How does a small binder hold a surface where greasy side chains lie among charged ones? Nonpolar groups gain from being buried, while charges pay for losing water unless they find a partner. That was the problem posed by our target, a SnoaL-like domain-containing protein from Flavobacteriales, whose site mixed hydrophobic residues with lysines and acids. All structures and binding effects here were predicted by a model, and none is an experimental finding.

The target sequence was: MNLPVIILELLKAQADFDSKAYSECFSDTALVYDENEIHKGPDEIMKWNEKTNKMYQTQLEVLEFATSNTTNILTTKGTGTFEGSPIVLKYHFELKDGKINSLKITA

The starting nanobody was: QVQLVESGGGLVQPGGRLRLSCAASGFTFSRRVMQWYRQSPGTERELVAAINAAGSATDYGDSVKGRFTISRDNAKTTVYLEMNSLKPEDTATYYCSAKSLFTRYWGRGTQVTVSS

A model of the two together, with the target as the first chain:
């Protein structure tokens, strides 16, 4: 399975719980949509990832990657300390200039 | 049925201390992040403290860091908030919350009043 380099970097950062590296995968104007909240830009995304790593310790196993005209969907098996683990998580990426410009995580 | 029942609120002098408790039932307590929020009239609820399912990691709002301590007892399905060095600005209704990735439960709240 061949993933865009930036998504491989994001997965490595998540596996290491490295929120600085995680945030560096995003463009300066990137948006992360999580639980009716929007995190804007690398600093907010880093703080969001730090908090969720502390709370859930989510590990991801890649199941599928699908690309279309406007969407890049990474399907994963998410394992963590949260109720309902393991769960299938879908990462909906918009990529721009080799960076992640938008991310929405759904079940 | 999910229940979160806060207790331990009350009136306290500035510099005082209180210990809040939240007794939980109706869900798998040991698998949820537990949180304390607070709200004063005319403001949005703000996060005070959070603790992961195992009790191994915590997070605090900037205004309470170093003064408040969250803890949990998974055997008693209870989360605690130890509040020290209380200030008038800590006056609020304090809410217990149980959170997973996509779901959140709320308690009914307990009042804390810090009055000179």
């Amino acid at each position: 399975m061949n993933l865009p380099v930036i998504i491989l970097e994001l997965l490595k950062a998540q596996a290491d719980f490295d929120s600085k590296a995680y945030s560096e995968c995003f463009s300066d104007t990137a948006l992360v949509y999580d639980e009716n909240e929007i995190h804007k830009g690398p600093d907010e995304i880093m703080k969001w990832n730090e908090k969720t790593n502390k709370m859930y310790q989510t590990q991801l196993e890649v199941l599928e990657f699908a690309t279309s005209n406007t969407t890049n969907i990474l399907t994963t098996k998410g394992t963590g300390t949260f109720e309902g683990s393991p769960i299938v998580l879908k990462y909906h990426f918009e990529l721009k200039d080799g960076k992640i410009n938008s991310l929405k995580i759904t079940a | 049925q999910v229940q979160l029942v806060e207790s331990g609120g009350g009136l306290v002098q500035p510099g005082g201390r209180l210990r809040l408790s939240c007794a939980a039932s109706g869900f798998t307590f040991s698998r949820r992040v537990m949180q304390w929020y607070r709200q004063s009239p005319g403001t949005e609820r703000e996060l005070v403290a959070a603790i992961n399912a195992a009790g191994s990691a915590t997070d605090y709002g900037d205004s309470v860091k170093g003064r408040f301590t969250i803890s949990r007892d998974n055997a008693k399905t209870t989360v605690y908030l130890e509040m020290n060095s209380l200030k008038p600005e800590d006056t609020a209704t304090y809410y217990c919350s149980a959170k997973s990735l996509f779901t959140r439960y709320w308690g009914r709240g307990t009042q804390v009043t810090v009055s000179s």

Numbering runs sequentially along each chain and follows no antibody scheme. Each trial was made on the working design, the best one so far.

## Trial 1: S100F and L101Y

We began in the binder's CDR3 with S100F and L101Y, and predicted affinity decreased sharply. S100 had hydrogen-bonded to the backbone of target E83 and, through its own backbone, to target Y56. L101 had rested against target Y56 and F82. The variant could not be placed reliably. Two aromatic rings may have crowded the loop, but neither could be blamed alone.

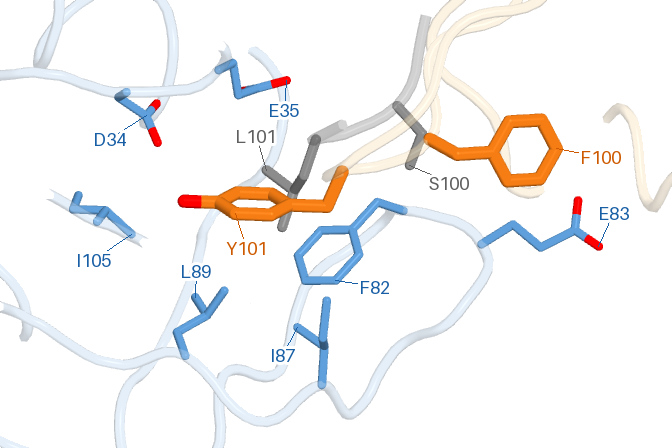
Binder changes S100F and L101Y are shown near target E35, F82 and E83, with old side chains gray, new ones orange and target residues blue. Each close-up shows one of several predicted models, with close polar atoms joined by dashes; some don't hold up in repeat predictions, and the text doesn't count them.

## Trial 2: R31K

R31K, in CDR1, left predicted affinity about the same. Lysine kept arginine's packing and backbone-to-backbone hydrogen bond with target E83, but gave up its contacts with target F82. Binder N52 also lost its bond to the backbone of target K54. Those contacts seemed dispensable, though the change was not kept.

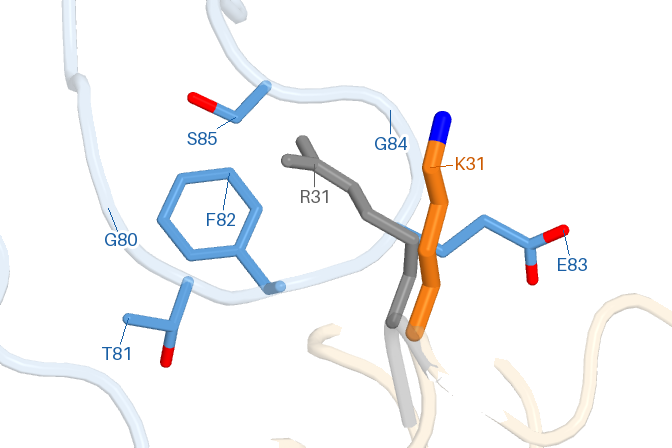
Binder change R31K is shown beside target F82 and E83.

## Trial 3: S100T

With S100T in CDR3, the design was expected to be a much weaker binder. Serine had bonded to target Y56 and E83, whereas threonine gave no dependable binding geometry. The hydroxyl was still there, so the added methyl branch may have strained the loop.

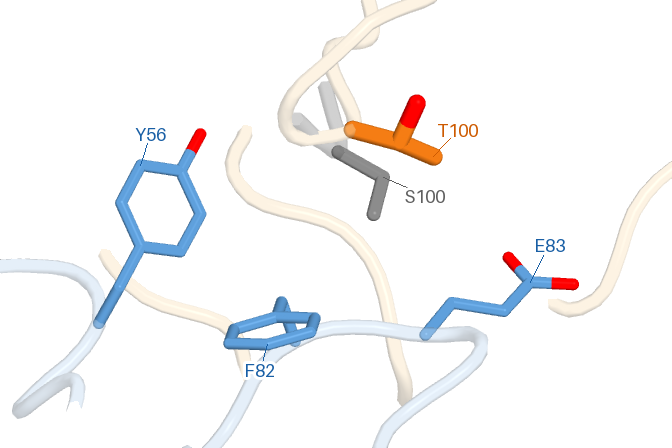
Binder change S100T is shown with target Y56, F82 and E83.

## Trial 4: R31G and F102L

Pairing R31G in CDR1 with F102L in CDR3 was far inferior by the score. R31 had lain against target F82 and E83, and F102 had covered target I87, L89, T106 and A107. The new contacts were uncertain. Both changes removed packing surface, and either could have caused the loss.

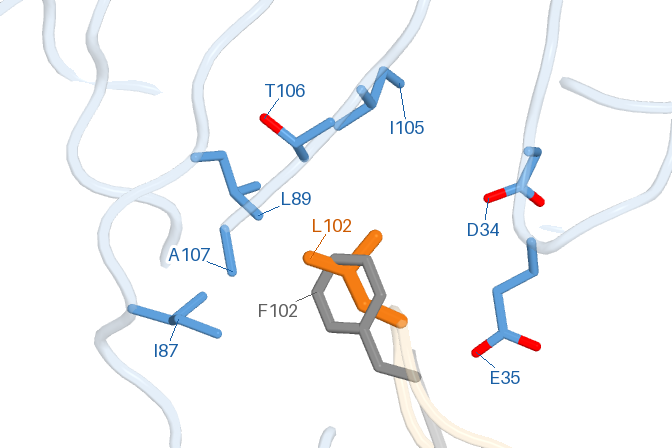
Binder change F102L is shown among target I87, L89, I105, T106 and A107.

## Trial 5: R31Y

Predicted affinity decreased greatly with R31Y. Arginine had met target F82 and E83 from CDR1, but no convincing complex emerged with tyrosine. Since lysine had been tolerated, a flexible, positive chain probably suited this acidic loop better than a rigid ring.

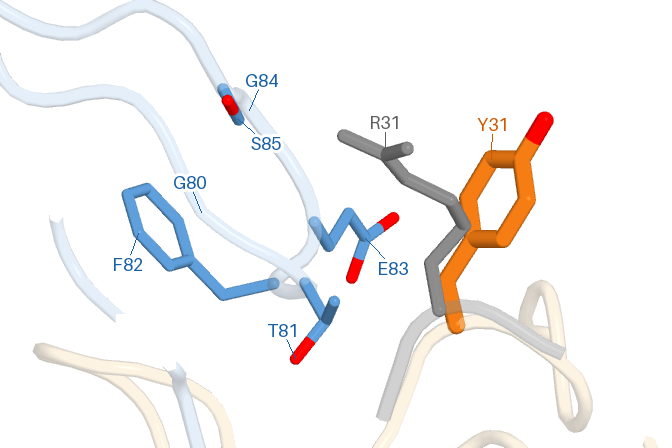
Binder change R31Y is shown along target G80 to S85.

## Trial 6: S100H

S100H, back in CDR3, was expected to make a far weaker binder. Whether anything replaced serine's bonds to target Y56 and E83 was unclear, because the placement was unreliable. Histidine can form hydrogen bonds too, so the shape of its ring may have been the obstacle.

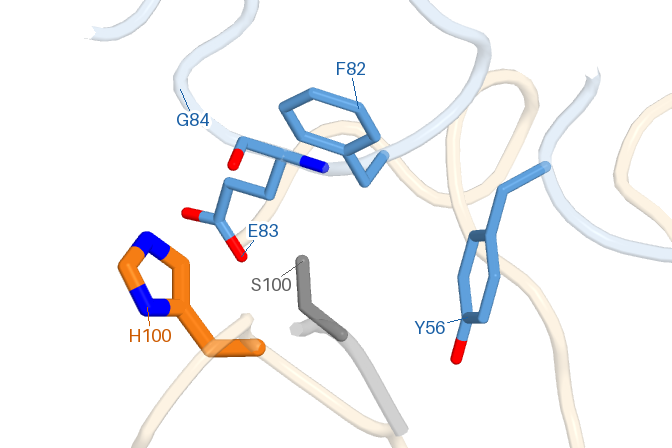
Binder change S100H is shown near target Y56, F82, E83 and G84.

## Trial 7: L47K and R104Y

The framework change L47K, together with R104Y in CDR3, was inferior by the score. Binder L47 had made no lasting contact, and R104 had only grazed target E35. With the variant's position uncertain as well, the contacts did not explain the result.

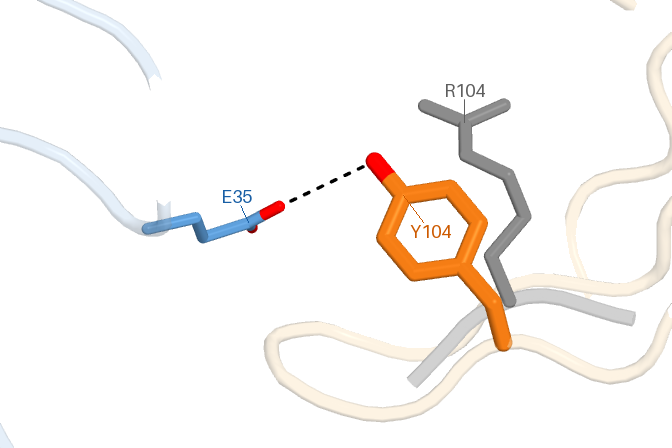
Binder change R104Y is shown beside target E35.

## Trial 8: N52D

In CDR2, N52D decreased predicted affinity. Aspartate still leaned on target M55 but lost asparagine's hydrogen bond to the backbone of target K54, while binder F102 gained contact with target I105. That bond had vanished harmlessly in trial 2, so the likelier cost was pressing a charge against nonpolar methionine.

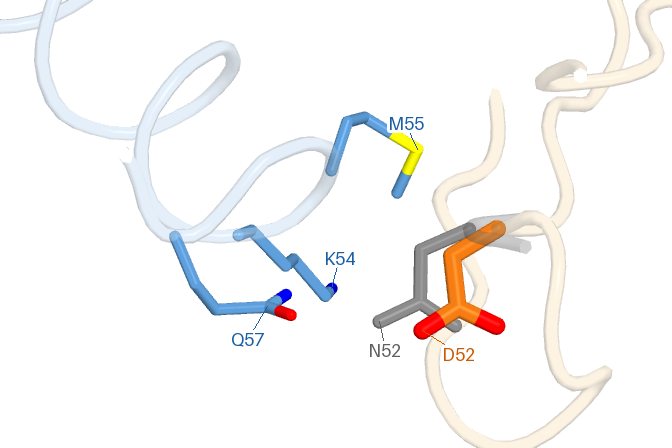
Binder change N52D is shown with target K54, M55 and Q57.

## Trial 9: T28R and R104N

A design carrying T28R in CDR1 and R104N in CDR3 was expected to be a much weaker binder. T28 had merely brushed target E83, as R104 had target E35. The variant had no trustworthy pose, and such faint contacts left the large loss unexplained.

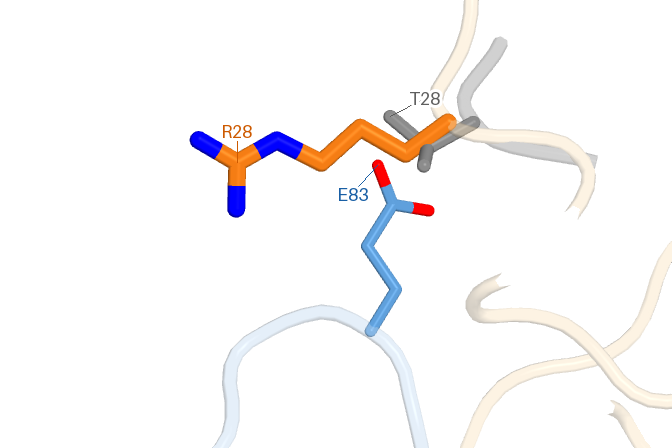
Binder change T28R is shown beside target E83.

## Trial 10: T28Y and L101M

T28Y in CDR1 came with L101M in CDR3, and predicted affinity decreased steeply. T28 had hardly reached target E83, but L101 had fitted against target Y56 and F82. Neither replacement could be located with confidence. Flexible methionine may have matched those rings less well, although the tyrosine could also have been responsible.

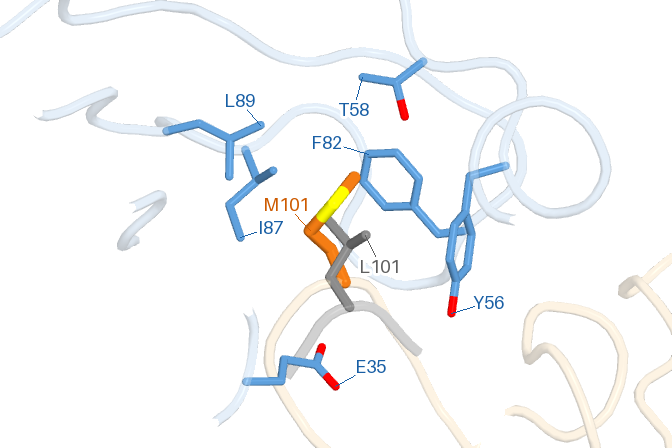
Binder change L101M is shown among target Y56, F82, I87 and L89.

## Trial 11: R31K and S100N

R31K in CDR1 came with S100N in CDR3, and predicted affinity increased. K31 retained only packing against target E83. N100 kept serine's bond to the E83 backbone and added packing against target F82 and E83, while the backbone bond to target Y56 passed to binder L101.

Elsewhere, binder D59 gained a salt bridge to target K54, and binder F102 traded target I87 for I105. Binder R32 lost its packing against E83, and N52 its bond to K54. Because R31K alone had been neutral, S100N probably drove the gain, perhaps with the lysine's help. Its amide may have offered reach without a ring or a branch next to the backbone. Both changes entered the working design.

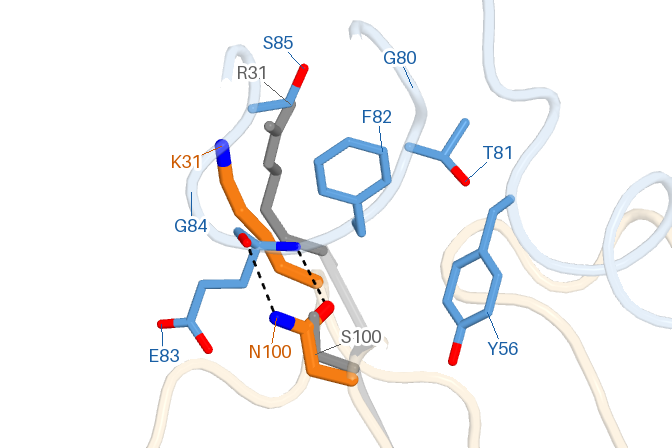
Binder changes R31K and S100N are shown with target Y56, F82 and E83.

## Trial 12: N52A and L101Q

Combining N52A in CDR2 with L101Q in CDR3 proved far inferior by the score. N52 had touched target M55, and L101 had packed against target Y56 and F82 while bonding to Y56 through its backbone. No clear arrangement replaced this. Lost packing at position 52, or a polar amide among aromatic rings, could have explained it.

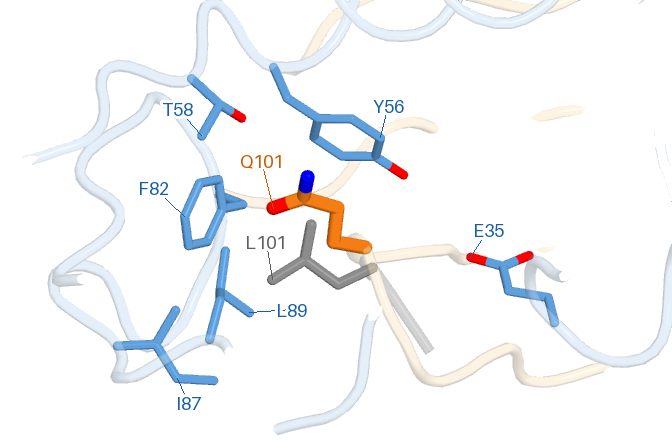
Binder change L101Q is shown near target Y56, F82, I87 and L89.

## Trial 13: A50W and K99Y

With A50W in CDR2 and K99Y in CDR3, the nanobody was expected to be a far weaker binder. A50 had lightly touched target M55, and K99 had formed a salt bridge with target E35. The new geometry was unresolved, but the pair added bulk and removed a complementary charge, both plausible costs.

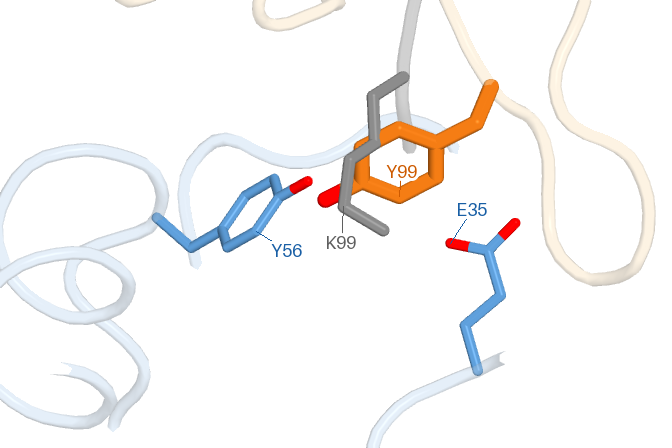
Binder change K99Y is shown near target E35 and Y56, with the variant laid onto the earlier design's pose.

## Trial 14: A50Y

A50Y alone, in CDR2, decreased predicted affinity greatly. Where alanine had scarcely met target M55, tyrosine packed against both K51 and M55. Yet binder L101 lost its backbone bond to target Y56. A large ring here may have propped the surfaces apart, gaining local contact at the expense of CDR3.

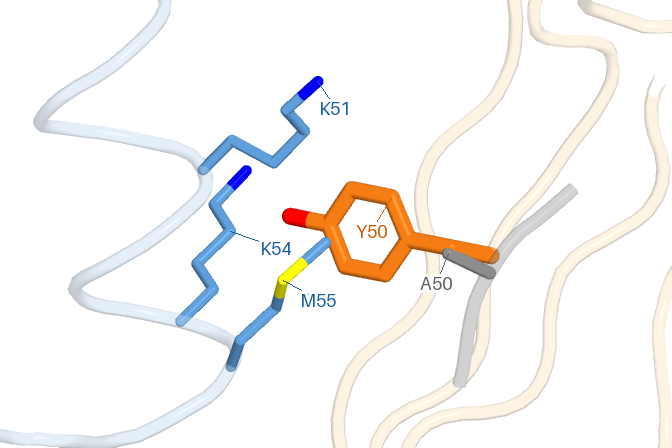
Binder change A50Y is shown with target K51, K54 and M55.

## Trial 15: L47A

The framework change L47A was superior by the score. Leucine and alanine alike only skimmed target K51, and the differences lay elsewhere. Binder D59 gained packing against K51, while binder D62 and K99 formed salt bridges with target K47 and D34, respectively. The smaller side chain may have let the nanobody settle closer. L47A joined the working design.

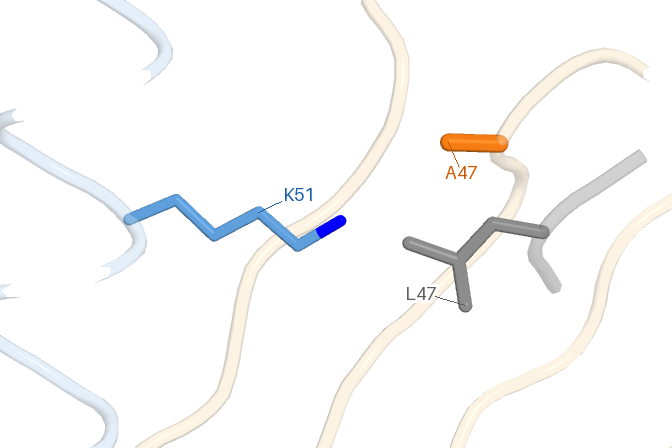
Binder change L47A is shown beside target K51.

## Trial 16: F102Y

F102Y, in CDR3, was expected to give a much weaker binder. The ring kept target L89 and I105 but exchanged T106 and A107 for D34. Binder A57 also lost contact with target K54, and binder L101 with target I87. Accommodating a hydroxyl in this largely nonpolar patch probably shifted the ring and its neighbours.

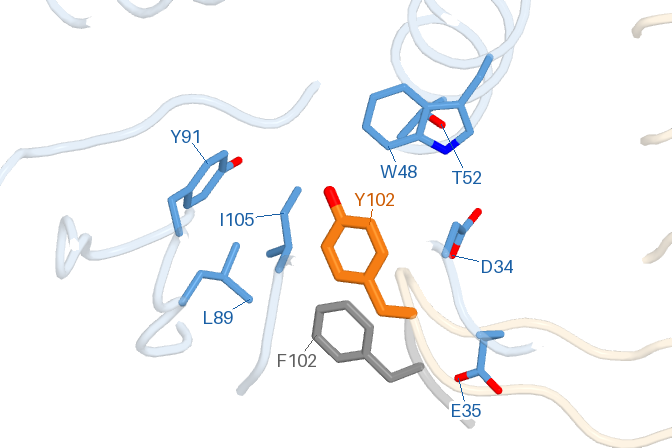
Binder change F102Y is shown among target D34, L89, Y91 and I105.

## Trial 17: R32W

Predicted affinity increased with R32W in CDR1. Arginine had begun with a salt bridge to target E83, but by now barely reached it. Tryptophan both packed against E83 and hydrogen-bonded to it, and binder T28 gained a bond there too. An indole offers a broad face and an NH donor, which may have served better than a loosely held charge. The working design took on R32W.

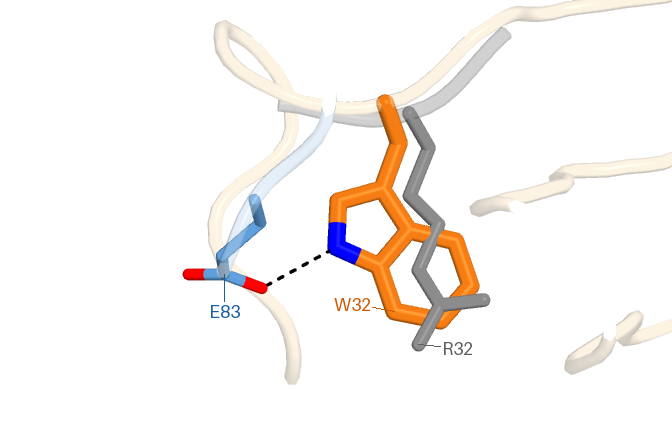
Binder change R32W is shown beside target E83.

## Trial 18: R104T

R104T, in CDR3, was about level by the score. Threonine hydrogen-bonded to target E35, which arginine had only brushed, and binder Q35 gained a bond to target K51. These bonds may simply have replaced ones to water. The change was not kept.

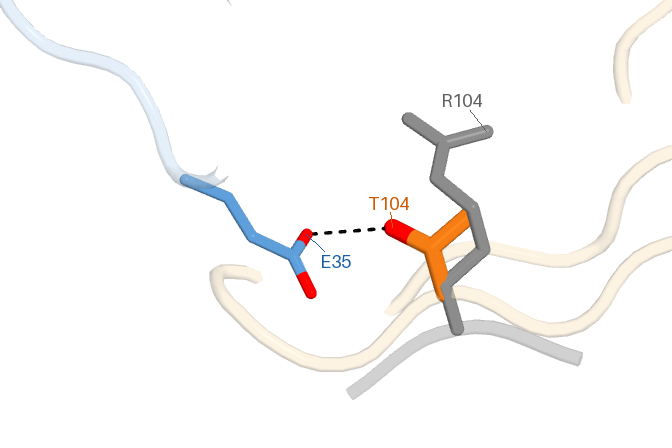
Binder change R104T is shown beside target E35.

## The design and its interface

The best design overall carried R31K, R32W, L47A and S100N. It was expected to be a far stronger binder than the start, and its interface was modelled with confidence.

Its sequence was: QVQLVESGGGLVQPGGRLRLSCAASGFTFSKWVMQWYRQSPGTEREAVAAINAAGSATDYGDSVKGRFTISRDNAKTTVYLEMNSLKPEDTATYYCSAKNLFTRYWGRGTQVTVSS

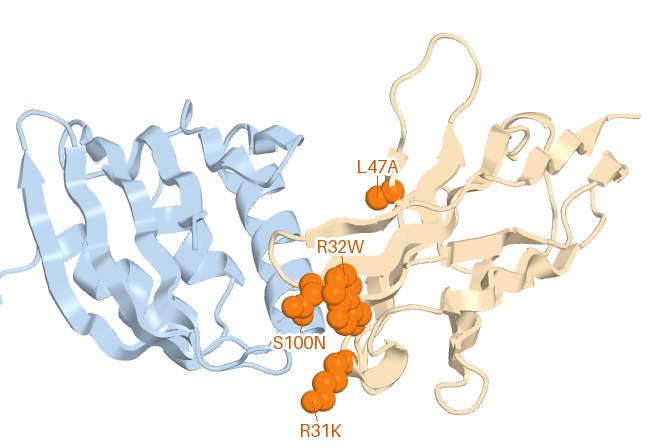
The whole final complex is shown with the target pale blue, the binder pale orange and the side chains changed by R31K, R32W, L47A and S100N as orange spheres.

So what did this target want? The predictions favored a nonpolar centre, with binder L101 against target Y56, F82 and I87, binder F102 against target L89 and I105 to A107, and binder V33 against target M55 and Y56. Around target E83, they favored side chains that could both pack and donate a hydrogen bond, namely binder N100 and W32, supported by T28 and a flexible, positive residue at 31. They also favored a small residue at binder position 47, in a design that paired binder D59 with target K54 and binder K99 with target D34.

On the binder, the predictions argued against rings at 31, 50 and 100, threonine at 100, a negative charge at 52 and a hydroxyl on F102. They also leaned toward keeping L101, although it was only ever replaced alongside another change.